# Minibinder design against a bacterial DUF5680 protein

The target is a bacterial DUF5680 domain-containing protein.

Target sequence: MTSYSPAELLAFILAAKRATYVGSGQKLLSYRLGSHDLQYFEGDWAYHDSYLGESDFIGEEAVYFRGQVVWAMNYFGRILRPERITSAQAGQMIKVSLTKMYAEGRFLGGFEHTEGGLTYVDTSEGDEAYFTGREWILREGEKVYELVYHGGLVK

Starting binder sequence: GLTLYERAQKVAQEVNALLKELKEKGEAEDDLEKILELVEETEEKIFEVTEKYEIPKPEVTPVPKQYGDQRYLYVTVTFPGHPYLNQAFWIKLK

All structures and binding effects described here are computed predictions, not experimental measurements.

## 1. Ala12→Leu/Leu19→Tyr

Ala12→Leu/Leu19→Tyr, both in the binder's first helix, is predicted to weaken binding. In the starting design, Ala12 rests against target Phe41, while Leu19 only grazes target Leu29. The variant cannot be placed reliably on the target, so its contacts are unknown. Larger side chains may crowd this face of the helix, but neither edit can be blamed alone. The starting design remains the parent.

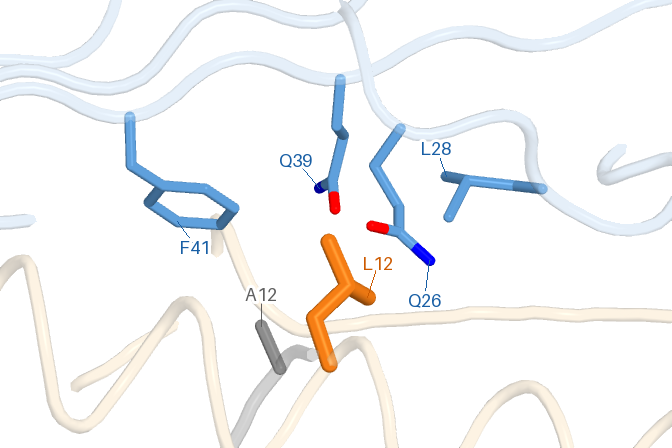
Binder Ala12→Leu near target Gln26, Leu28, Gln39 and Phe41, with the old side chain in gray, the new one in orange and target residues in blue. Each close-up shows one of several predicted models, with close polar atoms joined by dashes; a bond that most other predictions lack is treated as absent in the text.

## 2. Lys20→His/Tyr84→His

Lys20→His/Tyr84→His, in helix 1 and a loop respectively, is predicted to strengthen binding, and the variant becomes the parent. His20 gives up lysine's hydrogen bond to the target's Lys27 backbone but touches Leu28 as well as Leu29. His84 stays against target Tyr64 and Gly67 and leaves Phe41.

Elsewhere, binder Gln13 reaches target Phe41, and target Gly43 gains a contact from binder Glu6 and a backbone hydrogen bond with binder Gln9. The smaller ring at 84 may let the helix settle closer, although the two edits are not tested separately.

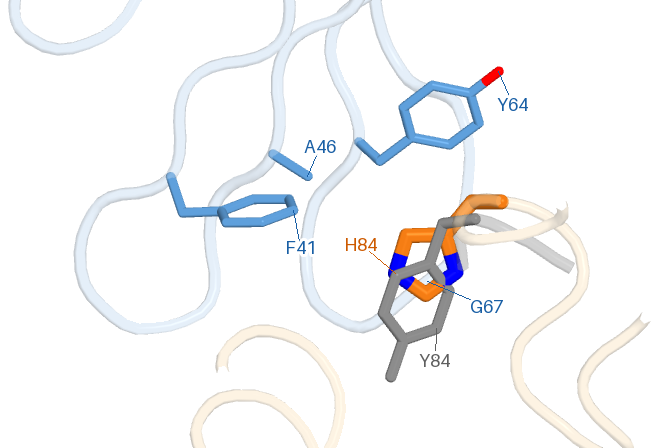
Binder Tyr84→His among target Phe41, Ala46, Tyr64 and Gly67.

## 3. Ala12→Ser

Predicted binding is essentially unchanged by Ala12→Ser in helix 1. Serine keeps alanine's contact with target Phe41 and adds a hydrogen bond to target Gln39. That bond may only repay the cost of taking the hydroxyl out of water. The parent keeps alanine.

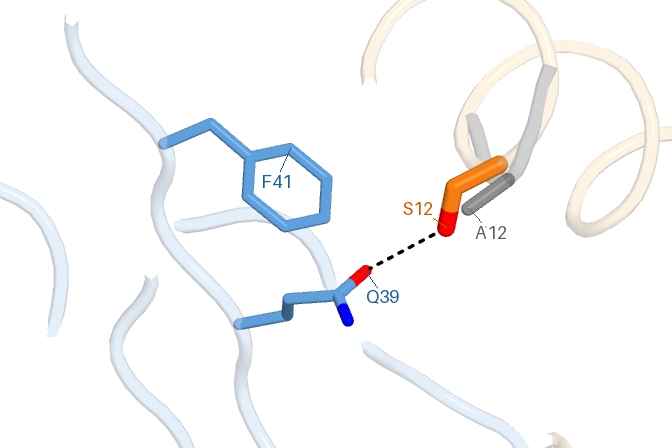
Binder Ala12→Ser beside target Gln39 and Phe41.

## 4. Ala12→Phe/Trp90→Tyr

The variant Ala12→Phe/Trp90→Tyr is predicted to weaken binding greatly and is dropped. In the parent, Ala12 meets target Phe41, while Trp90 in strand 3 lies against target Arg32 and Leu33 and hydrogen-bonds to the Tyr31 backbone. No dependable bound structure emerges for the variant. Crowding at 12 would fit the leucine and serine results, but losing tryptophan's broad ring could also matter.

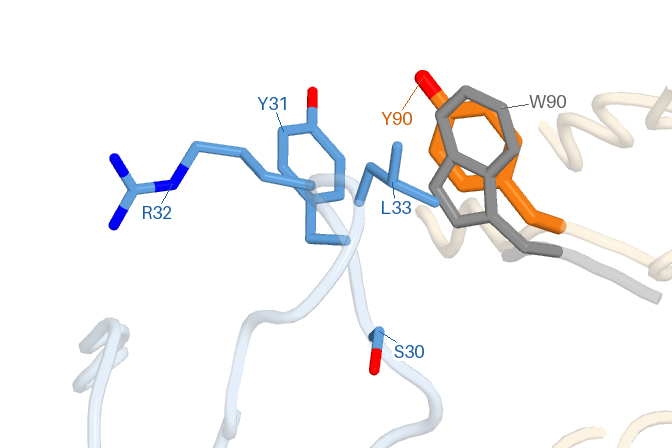
Binder Trp90→Tyr along target Ser30, Tyr31, Arg32 and Leu33.

## 5. Phe89→Ile

On its own, Phe89→Ile in strand 3 is predicted to weaken binding sharply, so the parent stands. Phe89 leans on target Leu29, whereas with isoleucine the binder's placement becomes uncertain. Both side chains are hydrophobic, which suggests a problem of shape: isoleucine branches next to the backbone and may fit this spot poorly.

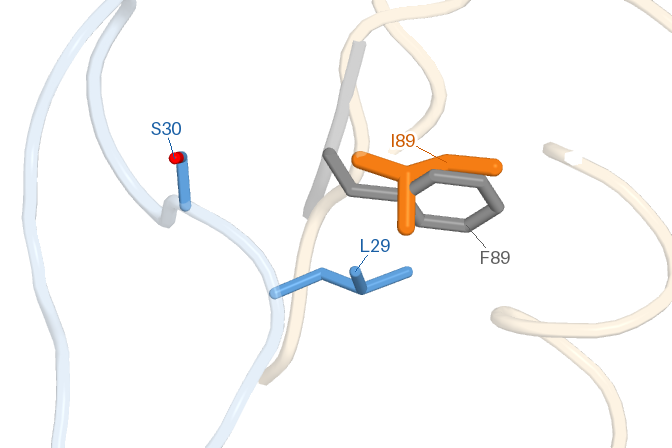
Binder Phe89→Ile next to target Leu29 and Ser30.

## 6. Gln9→Leu/Phe89→Pro

Gln9→Leu/Phe89→Pro, in helix 1 and strand 3, is predicted to weaken binding severely and is not kept. The parent's Gln9 touches target Phe41 and hydrogen-bonds to the Gly43 backbone, and its Phe89 contacts target Leu29. The variant has no trustworthy pose to compare. Proline lacks the backbone NH used in strand pairing and may distort the sheet, though a contribution from Leu9 cannot be excluded.

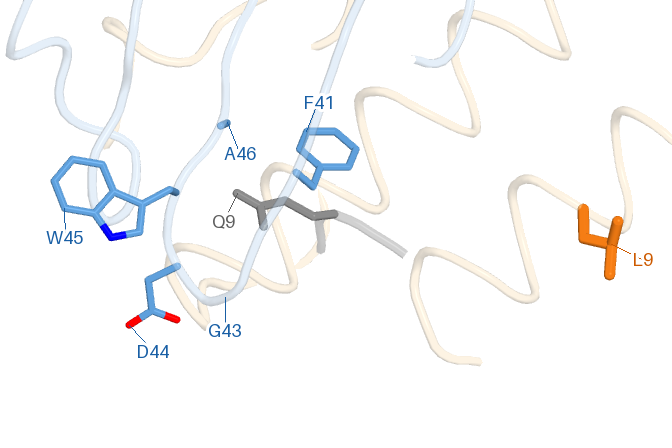
Binder Gln9→Leu, with the variant superimposed on the parent's pose, near target Phe41, Gly43 and Asp44.

## 7. His84→Phe/Gln87→Phe

Combining a loop edit with one in strand 3, His84→Phe/Gln87→Phe is predicted to weaken binding greatly. Phe84 contacts target Phe41 instead of Tyr64 and Gly67. Phe87 settles against target Leu28, where glutamine only brushes Leu28 and Tyr31.

Binder Glu6 and Gln9 lose their links to target Gly43, and binder Gln13 leaves target Phe41. These are the contacts gained in variant 2, so a ring at 84 that takes up Phe41 may displace the helix. Neither edit is kept.

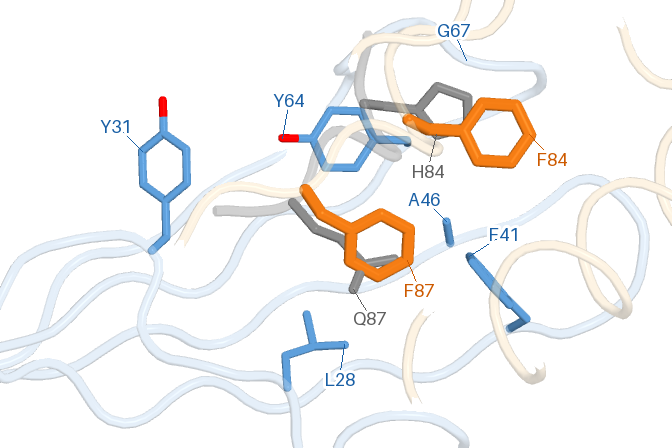
Binder His84→Phe/Gln87→Phe with target Leu28, Tyr31, Phe41, Tyr64 and Gly67.

## 8. Gln9→Ala

Gln9→Ala in helix 1 is predicted to strengthen binding and is carried forward. Alanine still touches target Phe41 but cannot make glutamine's hydrogen bond to the target's Gly43 backbone. A compact, helix-favoring residue beside the aromatic ring appears to be worth more than a bond made by a long, flexible side chain.

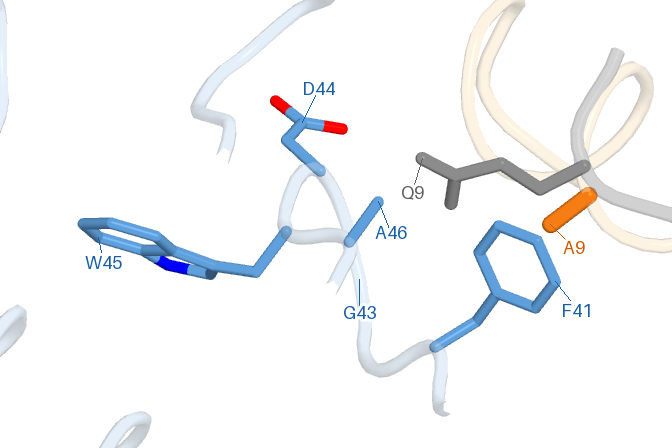
Binder Gln9→Ala near target Phe41, Gly43, Asp44, Trp45 and Ala46.

## 9. Phe89→Ile

Applied to the parent that carries Ala9, Phe89→Ile is again predicted to weaken binding sharply. This time a pose is available, and isoleucine touches target Leu29 as phenylalanine does. The losses lie in helix 1: binder Gln13 loses a backbone hydrogen bond with target Gln26, and binder His20 parts from target Leu28. The shape of residue 89 may therefore influence how the helix sits. The parent is retained.

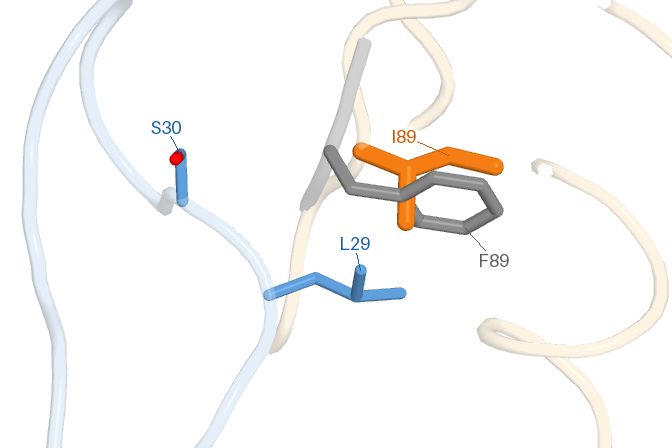
Binder Phe89→Ile facing target Leu29 and Ser30.

## 10. Lys23→His

The helix 1 edit Lys23→His is predicted to strengthen binding, giving a new parent. Both residues contact target Leu29, but in the variant binder His20 also hydrogen-bonds to the target's Lys27 backbone. A flat, mostly neutral ring may cover the leucine better than a mobile charged chain does, helping the preceding helical turn into position.

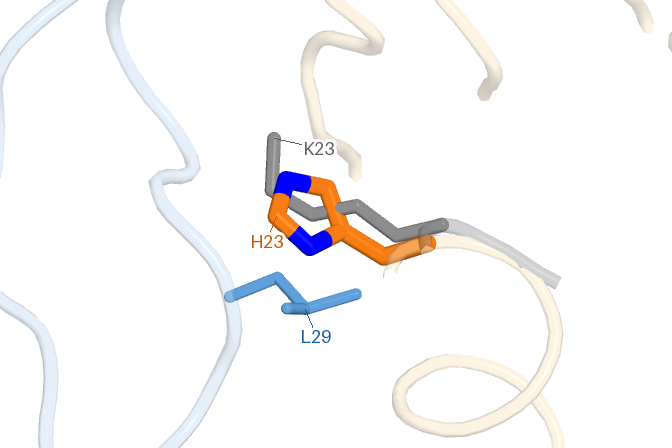
Binder Lys23→His beside target Leu29.

## 11. Ala88→Met

Ala88→Met in strand 3 leaves predicted binding about where it is. Alanine and methionine both lie against target Tyr31, and the longer chain finds no additional partner. The position seems to have room for more bulk without rewarding it, and the parent keeps Ala88.

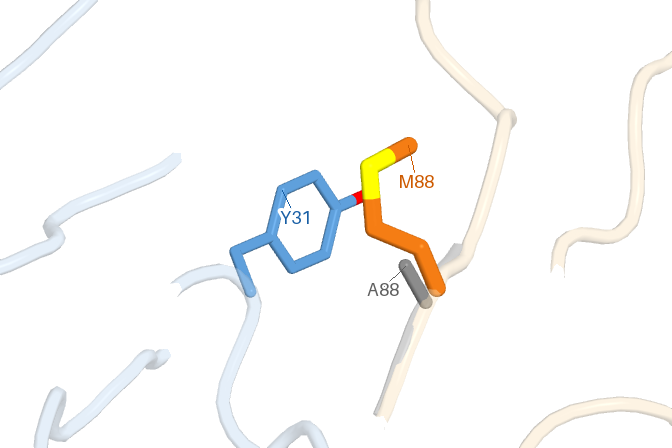
Binder Ala88→Met next to target Tyr31.

## 12. Thr3→Arg/His23→Tyr

No appreciable change in binding is predicted for Thr3→Arg/His23→Tyr, which is not adopted. In the binder's N-terminal loop, Arg3 replaces threonine's hydrogen bond to target Asp44 with a salt bridge, but also brings positive charge close to target Arg66. Binder Tyr5 loses its contact with Asp44, so gains and costs may cancel. In the helix, Tyr23 covers target Leu29 as histidine does.

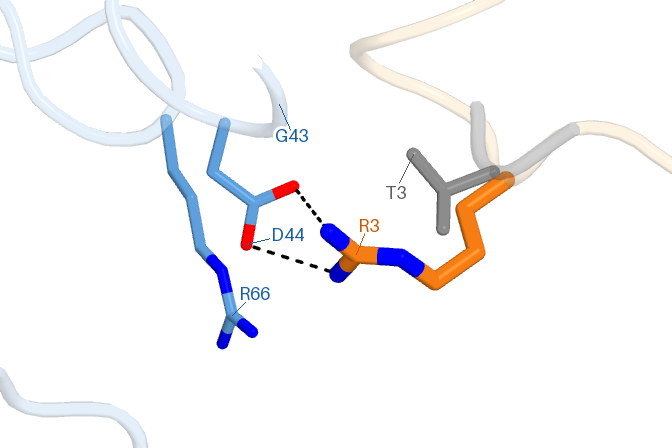
Binder Thr3→Arg near target Gly43, Asp44 and Arg66.

## 13. Ala9→Lys/Gln13→Lys

Placing two lysines in helix 1, Ala9→Lys/Gln13→Lys is predicted to weaken binding greatly and is discarded. Lys9 still meets target Phe41. Lys13 merely skims target Gln26, losing the parent's backbone hydrogen bond there and its contact with Phe41.

Binder Thr3 and His20 lose hydrogen bonds to target Asp44 and Lys27, and binder Glu6 leaves target Gly43. New contacts from binder Pro83 and His84 to target Gly67 and Ala46 do not compensate. Long charged chains around the nonpolar Phe41 ring may shift the whole helix.

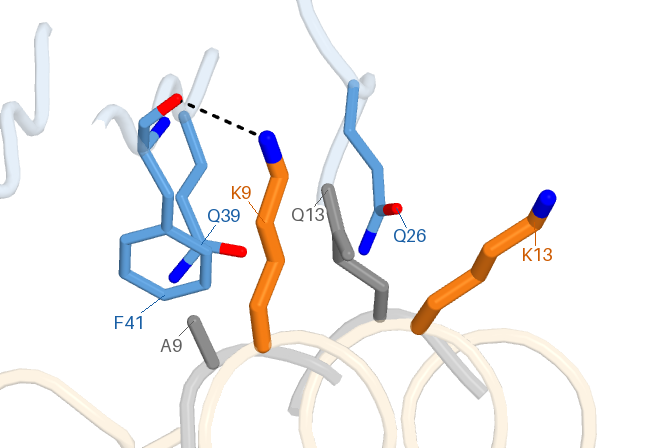
Binder Ala9→Lys/Gln13→Lys with target Gln26, Gln39 and Phe41.

## 14. Gln13→Asn/Phe89→Leu

Gln13→Asn/Phe89→Leu, in helix 1 and strand 3, is predicted to strengthen binding, and both edits enter the parent. The shorter Asn13 stays against target Gln26 and Phe41, exchanging the backbone hydrogen bond with Gln26 for a bond to Gln39. Leu89 maintains the contact with target Leu29. In addition, binder Tyr74 hydrogen-bonds to the target's Tyr31 backbone, and binder Gln87 reaches target Leu28.

Neither edit can take sole credit. Still, position 89 evidently need not be aromatic, and leucine may fit where isoleucine does not because it branches farther from the backbone.

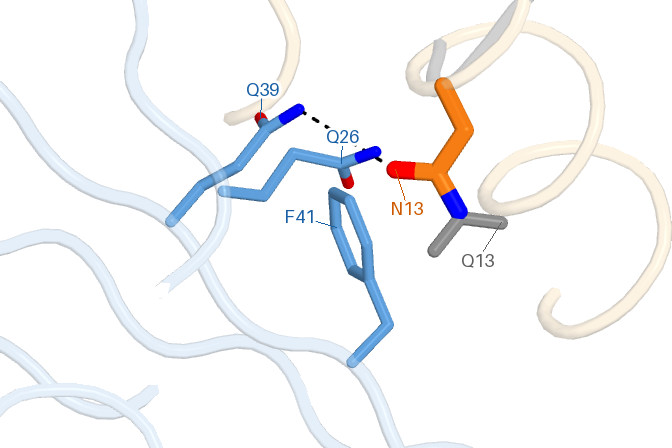
Binder Gln13→Asn among target Gln26, Gln39 and Phe41.

## 15. Ala9→Glu

Ala9→Glu in helix 1 is predicted to weaken binding, so alanine stays. Glutamate preserves the contact with target Phe41, and binder His84 picks up target Ala46. However, binder Thr3 loses its hydrogen bond to target Asp44, and binder Glu6 separates from target Gly43. The Lys9 variant shares these losses, suggesting that a long charged side chain of either sign is awkward here.

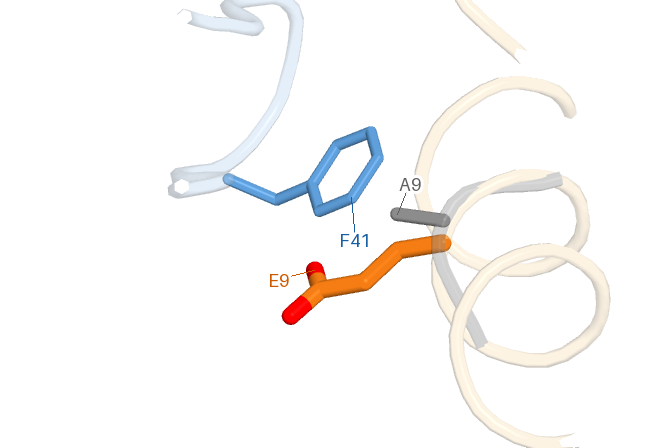
Binder Ala9→Glu beside target Phe41.

## 16. Leu85→Val/Asn86→Gly

The loop variant Leu85→Val/Asn86→Gly is predicted to bind about as well as the parent, which stays in place. Val85 retains leucine's contact with target Phe41. Asn86 only brushes target Tyr31, and glycine makes no lasting contact. Binder Asn16 moves from target Leu28 to Gln26, while binder Tyr5 loses its hydrogen bond to the target's Arg66 backbone. The loop seems to tolerate trimming, perhaps because Phe41 remains covered.

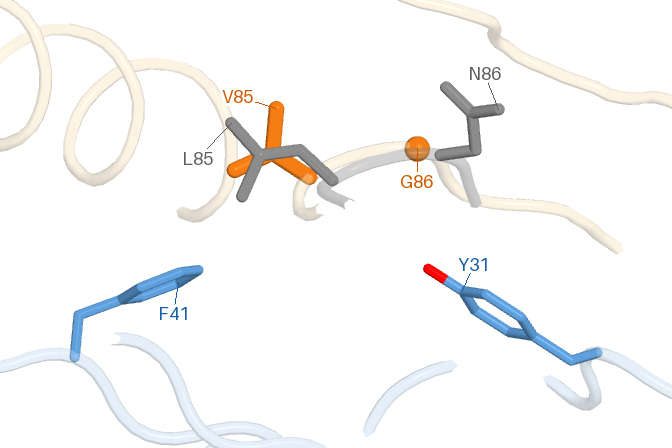
Binder Leu85→Val/Asn86→Gly near target Tyr31 and Phe41.

## 17. Tyr74→His/Leu85→Ile

Tyr74→His/Leu85→Ile, in strand 2 and the loop before strand 3, is predicted to strengthen binding and is kept. Ile85 sits against target Phe41 as leucine does. His74 loses tyrosine's hydrogen bond to the target's Tyr31 backbone and hardly reaches that residue, and binder Gln87 leaves target Leu28. These contacts do not explain the gain, and neither edit is tested alone.

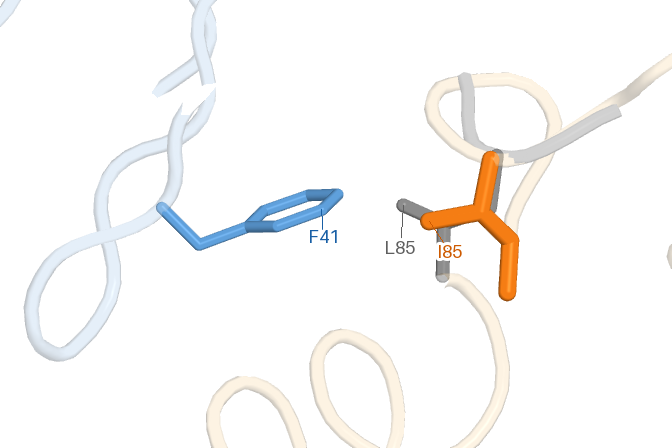
Binder Leu85→Ile next to target Phe41.

## The final design

Variant 17 is the best design overall and is predicted to bind far more strongly than the starting binder. It carries Gln9→Ala/Gln13→Asn/Lys20→His/Lys23→His/Tyr74→His/Tyr84→His/Leu85→Ile/Phe89→Leu, and its interface is modelled with confidence.

Final binder sequence: GLTLYERAAKVANEVNALLHELHEKGEAEDDLEKILELVEETEEKIFEVTEKYEIPKPEVTPVPKQYGDQRYLHVTVTFPGHPHINQALWIKLK

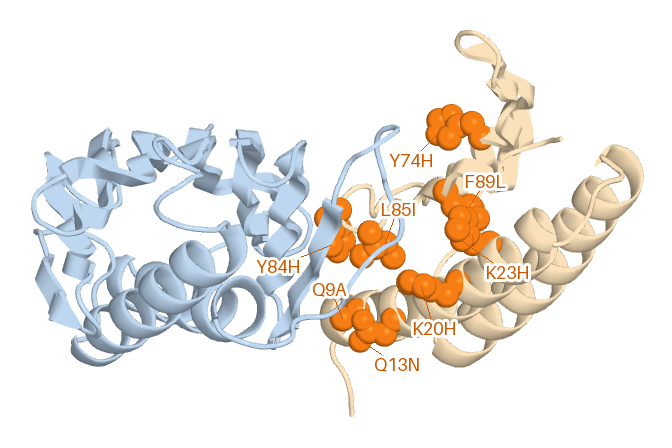
The final complex, with the target in pale blue, the binder in pale orange and side chains that differ from the start as orange spheres.

## What this target wants from a binder

The predictions favor compact, uncharged side chains around target Phe41: alanine at binder position 9, alanine or serine at 12, an asparagine at 13 that hydrogen-bonds to target Gln39, and an aliphatic residue such as isoleucine at 85. Nearby, they favor histidine at 84, against target Tyr64 and Gly67.

At target Leu28 and Leu29, the favored arrangement combines binder Asn16, His20, a ring at 23 and Leu89. Target Leu33 is met by the aromatic binder residues Tyr67, Tyr72 and Trp90, and alanine at 88 suffices for target Tyr31. Binder Thr3 and Tyr5 supply hydrogen bonds to target Asp44 and the Arg66 backbone. Several of these choices come from paired edits or unvaried positions, so their individual value is uncertain.

The predictions argue against isoleucine at 89 and glutamate at 9. With less certainty, because the edits are paired, they also disfavor bulk at 12, lysines at 9 and 13, phenylalanines at 84 and 87, and proline at 89. An added hydrogen bond or salt bridge does not reliably improve predicted binding, and fit around the target's Phe41 and Leu29 appears to matter more.